Scientist: A loop cysteine, with a proline right after it, marks this site on the bacterial sulfurtransferase TusA. The target sequence is: MAQSVQADKVVDARGAQCPGPLVELVRAIKEVPIGAVVELWTQEPRTKDDAKAWCERAGHEFLGAFPADGYERVLVRRTK

The starting design, an 81-residue minibinder, is: HFHLHNLPAGLFETEYEGEYVGGPFFLQLGERYYVAVYDATSEYSPEPRYAVLVFDEDRDFVWEREMTEREADRFLDRLLQ

A model of the two together, with the target as the first chain:
């Protein structure tokens, strides 16, 4: 069955419009150790695509976006 | 309210190759981020296009979106209220 990657830090960006969720994600990634996973909560549908593009540019690992009740959980691992 | 053509020249450059049209601006979310706007119109574009970029307080890239002039004006009006 579906399983989720364990997050080391959760950031609640529900209610924020672009670029707010990405701003919060980037800040959180800089605050965690290398190897840690940040879970971002967002109600902005574009966040997952923006996060994936940011990971590709910044060199981090996009782990996926997973549904929740009325929002999405976007998971990113800091790799550098 | 902001209009794209009234934006002052920015104080720094990025790796974006388009012609610089304005910025930086501080986002309402704590005044720690910069917004820059660059001309993204290609020779094949039927109308003017702009790249709107957001950088964090360390001037590292955060987010970008290509927009029409009207979209950019509305986006900036929302962020800078």
């Amino acid at each position: 069955m579906a399983q989720s990657v364990q997050a080391d830090k959760v950031v609640d960006a529900r209610g924020a419009q672009c670029p707010g969720p990405l701003v919060e994600l980037v800040r959180a990634i800089k605050e965690v150790p290398i190897g840690a996973v940040v879970e971002l909560w967002t109600q902005e549908p574009r966040t997952k695509d923006d996060a994936k593009a940011w990971c590709e540019r910044a060199g981090h690992e996009f782990l996926g976006a997973f549904p929740a009740d009325g929002y999405e959980r976007v998971l990113v691992r800091r790799t550098k | 309210h902001f209009h794209l053509h009234n934006l002052p020249a920015g104080l720094f450059e990025t790796e974006y190759e388009g012609e610089y049209v304005g910025g930086p601006f501080f986002l309402q979310l704590g005044e720690r981020y910069y917004v820059a706007v660059y001309d993204a119109t290609s020779e094949y574009s039927p109308e003017p296009r702009y790249a709107v970029l957001v950088f964090d307080e360390d001037r590292d890239f955060v987010w970008e979106r290509e927009m029409t002039e009207r979209e950019a004006d509305r986006f900036l009006d929302r962020l800078l209220q």

How do they meet?

Colleague: The binder's fourth strand lies against the target's Cys18, Pro19 and nearby helices, while its acidic loop faces target Lys30. These structures and all the binding effects, however plausible, are computed rather than measured.

Scientist: In the first round, which way do Leu27Met, Asp56Trp and Phe61Asp shift affinity?

Colleague: Sharply downward, by prediction. Binder Leu27 has no steady contact, but Asp56 pairs with target Lys30, and Phe61 rests on target Trp54 and Arg57. The variant has no reliable pose. Trading an aromatic ring for a charge while removing a salt bridge could explain that, though no substitution is isolated.

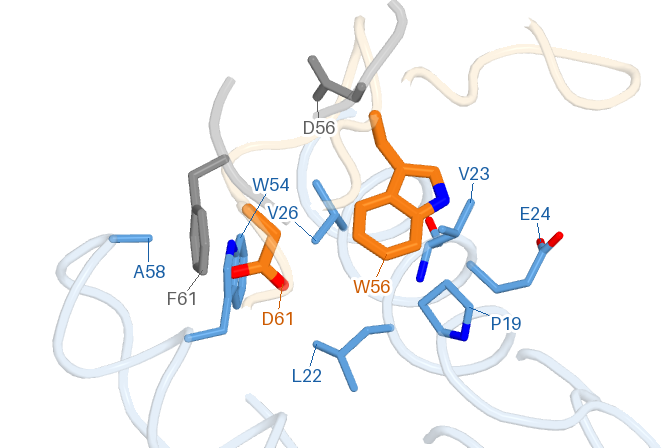
Phe61Asp and Asp56Trp are overlaid on the earlier pose, old side chains gray and new ones orange, with target residues including Val23, Val26 and Trp54 in blue. In every panel, a dashed line is a polar contact in that particular model; the text goes by what most predictions agree on, which may be fewer bonds.

Scientist: What would you expect from Leu29Lys and Phe61Trp on the starting design?

Colleague: Expect stronger binding, and this becomes the running best. Where Leu29 makes no lasting contact, Lys29 forms a salt bridge with target Glu24 and a hydrogen bond to the target's Asp12 backbone. Trp61 keeps the phenylalanine's contacts, including a backbone hydrogen bond to target Trp54, and its larger ring also reaches target Ala53. Either substitution could supply the gain.

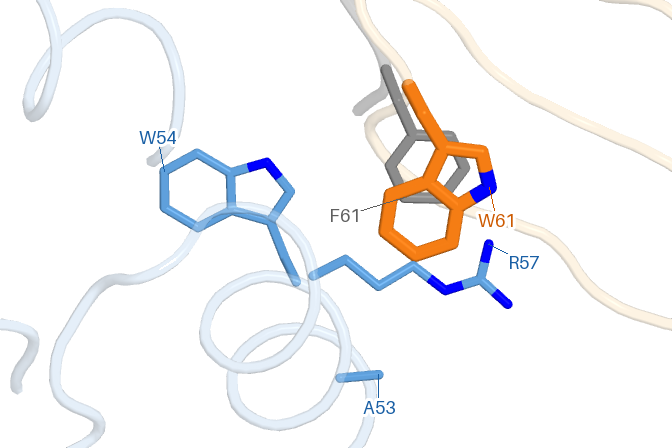
Phe61Trp is shown with target Ala53, Trp54 and Arg57.

Scientist: Predict the consequence of Tyr33His and Glu57Gly for target engagement.

Colleague: Much weaker predicted engagement. Tyr33, on the binder's second strand, covers target Pro19 and Val23, while its loop residue Glu57 grazes target Arg27. Afterward the binder cannot be placed with confidence. Histidine offers less hydrophobic surface, and glycine may loosen the loop.

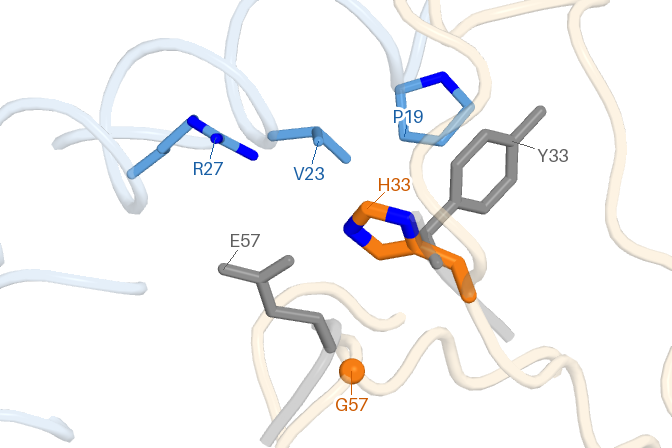
Tyr33His and Glu57Gly are shown with target Pro19, Val23 and Arg27.

Scientist: Which way does affinity move with Glu31Lys and Trp61Val?

Colleague: It is predicted to fall steeply. Binder Glu31, on the second strand, leans on target Arg27 near the like charge of target Glu24, and lysine might just exchange one repulsion for another. Valine probably cannot cover the tryptophan's patch. No dependable pose emerges to distinguish these explanations.

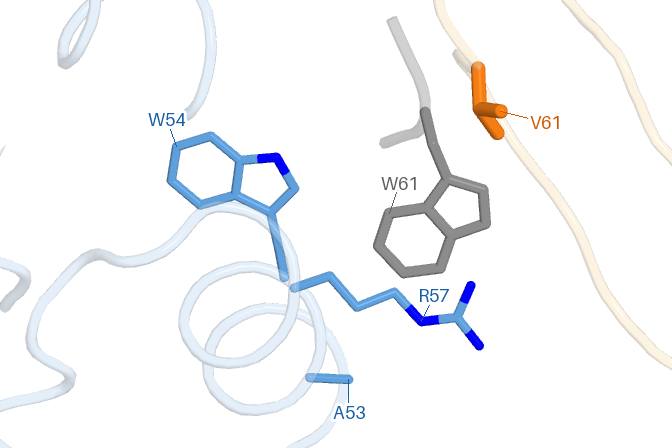
Trp61Val is overlaid on the earlier pose beside target Ala53, Trp54 and Arg57.

Scientist: What would you expect from Glu31Arg with Trp61Phe?

Colleague: Expect far weaker binding, again without a trustworthy pose. Phenylalanine at binder position 61 sits against target Trp54 and Arg57 in the starting design, so suspicion falls on the new arginine, which may repel target Arg27. That remains an inference, since both change together.

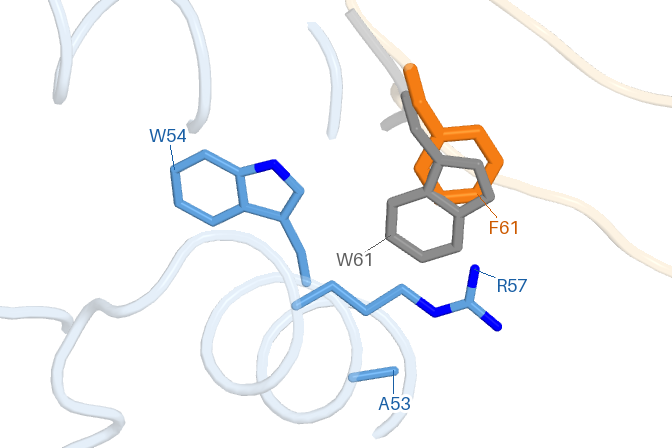
Trp61Phe is overlaid on the earlier pose beside target Ala53, Trp54 and Arg57.

Scientist: How do Asp56Leu and Glu64Asp affect engagement?

Colleague: Little change is predicted, so the running best stays. Binder Leu56 gives up the salt bridge to target Lys30 but settles against target Val26 and Arg27, which may compensate. On the binder's fourth strand, the shorter Asp64 still pairs with target Arg57.

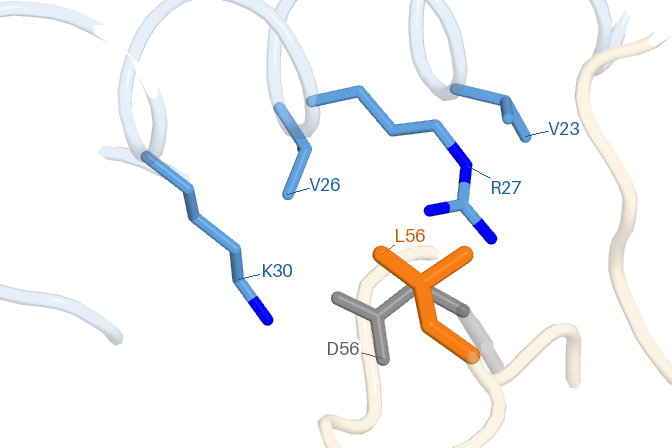
Asp56Leu is shown with target Val23, Val26, Arg27 and Lys30.

Scientist: Predict the direction of affinity with Gln28Tyr, Glu31His and Pro46Glu.

Colleague: Upward, in the prediction, and all three are carried forward. On the binder's first strand, Gln28 has no steady partner, whereas Tyr28 lies across target Gly20, Val23 and Glu24 and hydrogen-bonds to that glutamate. Glycine leaves room on a helix surface that may suit a flat ring. Binder His31 stays against target Arg27 without the old repulsion from target Glu24. Binder position 46 makes no stable contact either way. The credit cannot be divided.

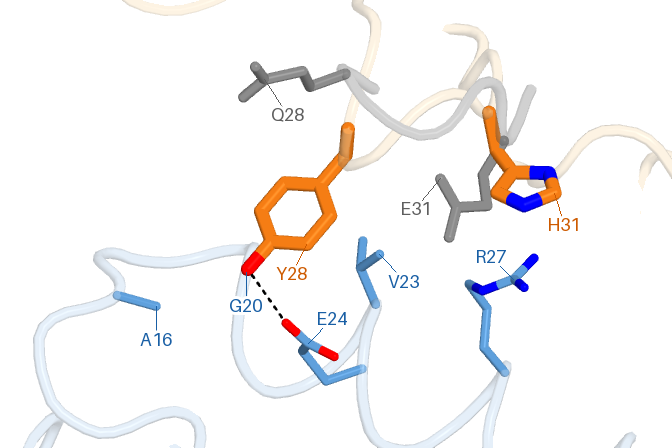
Gln28Tyr and Glu31His are shown near target Gly20, Val23, Glu24 and Arg27, with the old binder overlaid on the new pose.

Scientist: What should I expect from Lys29Glu, Arg65Leu and Leu79Phe?

Colleague: Expect weaker binding. Binder Glu29 gains a salt bridge to target Arg27 but now faces target Glu24 with a like charge. Binder Leu65 still touches target Arg46, without the arginine's repulsion, yet loses the bridge to target Asp50. In the binder's helix, Phe79 meets target Pro19 as leucine does. The lost charge pairs may outweigh the gains.

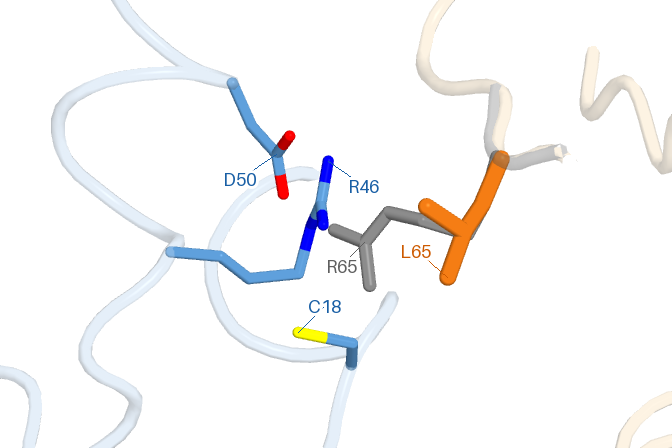
Arg65Leu is shown with target Cys18, Arg46 and Asp50.

Scientist: What follows for engagement from Tyr16His, Tyr33Glu and Glu64Phe?

Colleague: A large predicted loss. Binder Glu33 only brushes target Val23, a hydrophobic side chain that probably suits tyrosine better. Phe64 forfeits the salt bridge to target Arg57, and His16 loses a glancing touch on that same arginine. Binder Tyr28 also loses its hydrogen bond and much of its packing, so the disturbance spreads beyond the substituted positions.

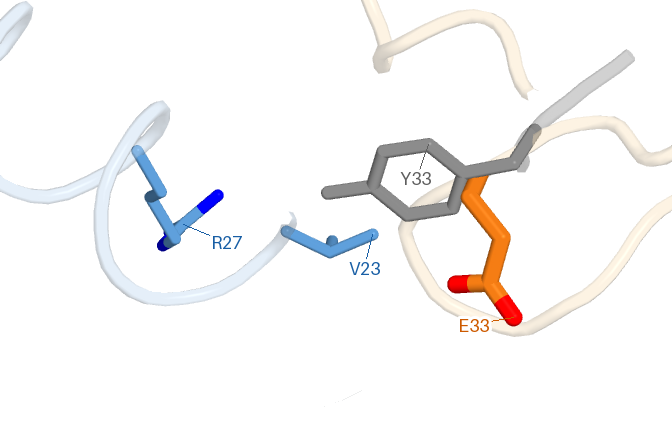
Tyr33Glu is shown with target Val23 and Arg27.

Scientist: Where do Asp56Pro, Asp60Thr and Arg78Pro take affinity?

Colleague: Far downward, as modelled, with no convincing pose. Both binder aspartates pair with target Lys30, and neither replacement is charged. Binder Arg78 lies on target Gln17 and hydrogen-bonds to the backbone of target Cys18. Proline cannot donate that bond and may also distort the binder's helix.

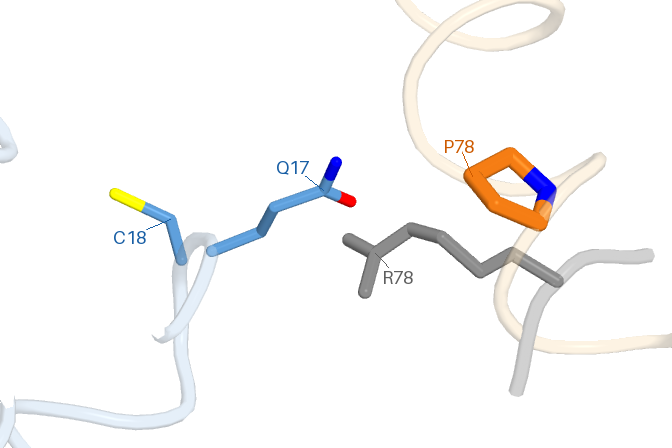
Arg78Pro is shown with target Gln17 and Cys18.

Scientist: What would you expect if Trp63Arg and Phe75Tyr were applied?

Colleague: Expect much weaker binding. Trp63, on the binder's fourth strand, nestles against target Cys18, Pro19, Leu22 and Asp50, and hydrogen-bonds to the aspartate. Arginine makes a salt bridge there and still touches the leucine, but leaves the cysteine and proline. Binder Tyr75 keeps the phenylalanine's contact with target Pro19, so losing the indole ring seems the likelier cause.

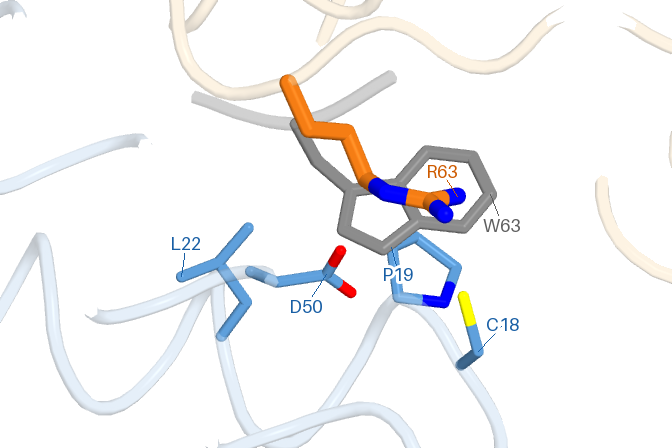
Trp63Arg is shown with target Cys18, Pro19, Leu22 and Asp50.

Scientist: Predict the consequence of Tyr28Phe and Asp60Glu.

Colleague: Weaker engagement is expected. Binder Phe28 retains contact with target Val23 and Glu24 but trades target Gly20 for Arg27, and without a hydroxyl it loses the hydrogen bond. Binder Glu60, though still acidic, no longer pairs with target Lys30. Each conservative substitution thus removes a polar contact, and either may matter.

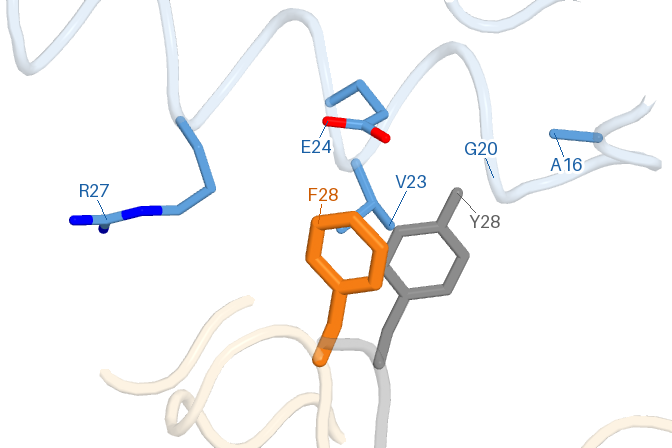
Tyr28Phe is shown with target Gly20, Val23, Glu24 and Arg27.

Scientist: Which way does Trp63Leu alone shift affinity?

Colleague: Downward, by prediction. Leucine preserves the contacts with target Cys18, Pro19 and Leu22 but neither touches nor hydrogen-bonds to target Asp50. Its neighbors adjust too: binder Glu64 loses target Arg57, while binder Arg65 gains a bridge to target Glu44. This round isolates the tryptophan, whose advantage plausibly lies in combining a broad ring with a hydrogen-bond donor.

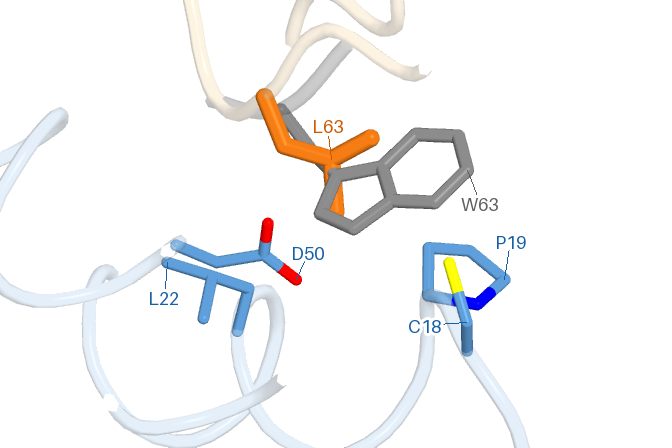
Trp63Leu is shown with target Cys18, Pro19, Leu22 and Asp50.

Scientist: What would you expect from Pro24Thr?

Colleague: Expect stronger binding, making this the running best. Neither residue at this position on the binder's first strand has a steady target contact, although binder Val54 now meets target Pro19. The contacts do not really explain the gain. Threonine generally suits a strand better than proline, so the effect may be indirect.

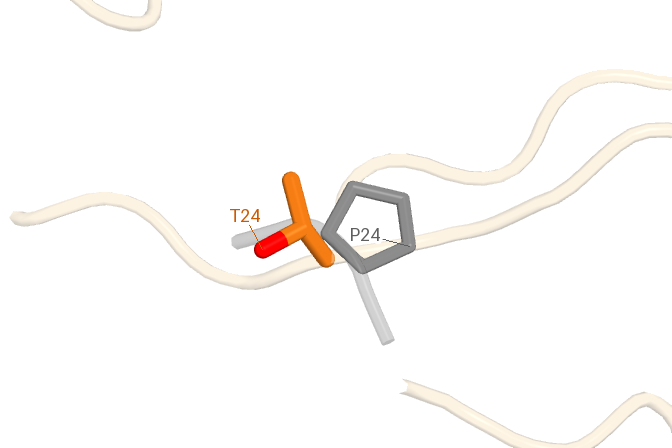
Pro24Thr is shown with no target residue near enough to draw.

Scientist: What do Asp56Glu and Trp61Ile do to engagement?

Colleague: They are predicted to weaken it. Binder Glu56 maintains the bridge to target Lys30, but Ile61 only skims target Trp54 and Arg57 and loses the backbone hydrogen bond. Binder Val62 also lets go of target Leu22 and Val23. Poorer coverage by isoleucine is a reasonable, unproven explanation.

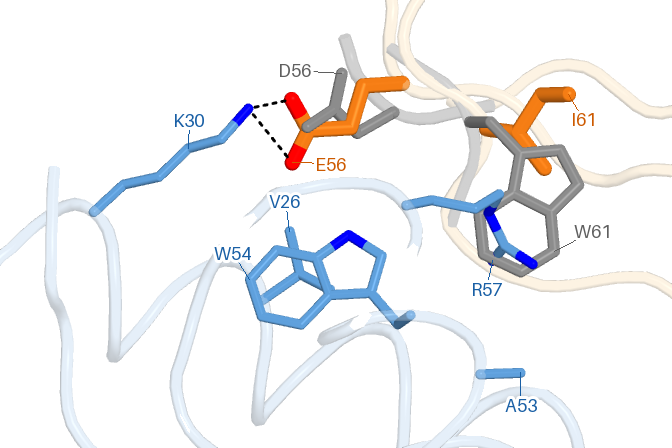
Trp61Ile and Asp56Glu are shown with target Lys30, Ala53, Trp54 and Arg57.

Scientist: In which direction do Trp61Leu and Leu79Ile move affinity?

Colleague: Neither; predicted affinity is about the same, and the running best stays. Binder Leu61 holds only target Arg57, and Ile79 makes just faint contact with target Pro19. Binder Tyr33 takes over from His31 in hydrogen-bonding to target Arg27, but that also happens in the previous round. The contacts leave this tolerance unexplained.

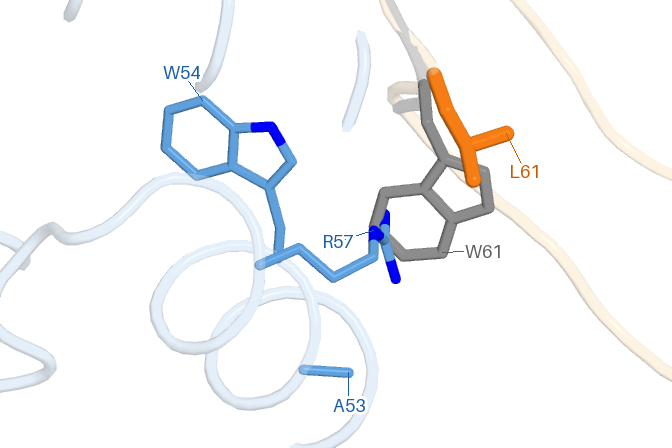
Trp61Leu is shown with target Ala53, Trp54 and Arg57.

Scientist: What would you expect from Trp61Lys and Trp63Lys?

Colleague: Expect far weaker binding. Binder Lys61 replaces the ring's packing with a positive charge beside target Arg57. Binder Lys63 bridges to target Asp50 and still touches target Cys18 and Leu22, but loses Pro19. The new charge pair apparently cannot offset the repulsion and the loss of both rings.

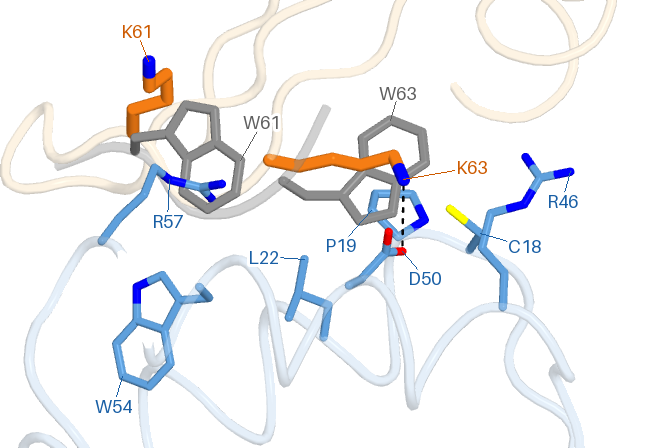
Trp63Lys and Trp61Lys are shown with target Cys18, Pro19, Asp50, Trp54 and Arg57.

Scientist: Which design is best overall?

Colleague: The one carrying Pro24Thr, Gln28Tyr, Leu29Lys, Glu31His, Pro46Glu and Phe61Trp. It has a confidently modelled interface and is predicted to bind far better than the start. Its sequence is: HFHLHNLPAGLFETEYEGEYVGGTFFLYKGHRYYVAVYDATSEYSEEPRYAVLVFDEDRDWVWEREMTEREADRFLDRLLQ

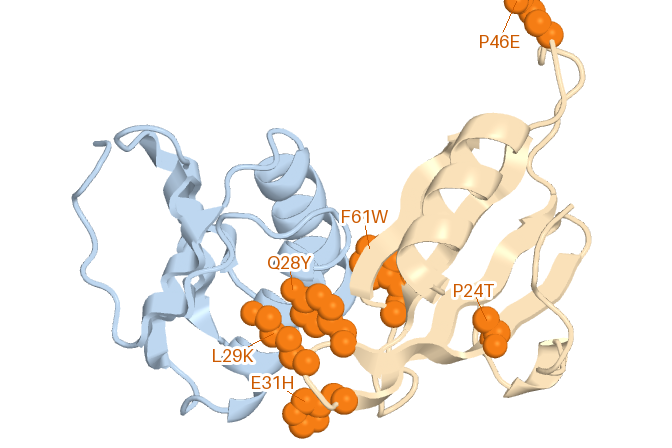
The final complex has the target in pale blue and the binder in pale orange, with side chains changed from the start as orange spheres.

Scientist: So what does this target want from a binder?

Colleague: The predictions favor a hydrophobic center over target Cys18, Pro19, Leu22 and Val23. Binder Trp63 has the clearest support, covering much of that surface while hydrogen-bonding to target Asp50. The binder's Tyr33, Val54, Val62, Phe75 and Leu79 complete the patch, and its Arg78 holds the target's loop backbone. Away from the interface, threonine is favored over proline at binder position 24.

Around the rim, where the evidence comes from combined substitutions, they favor binder Tyr28 and Lys29 facing target Glu24, and binder His31 against target Arg27. An acidic loop meets target Lys30, though binder Asp56 can give way to leucine. Binder position 64 suits an acid opposite target Arg57, and position 61 suits tryptophan, with leucine tolerated.

The predictions disfavor designs with a charge at binder positions 33, 61 or 63, lysine or arginine at 31, or proline at 78 in the helix. In these models, a new salt bridge does not rescue a design that gives up the central tryptophan.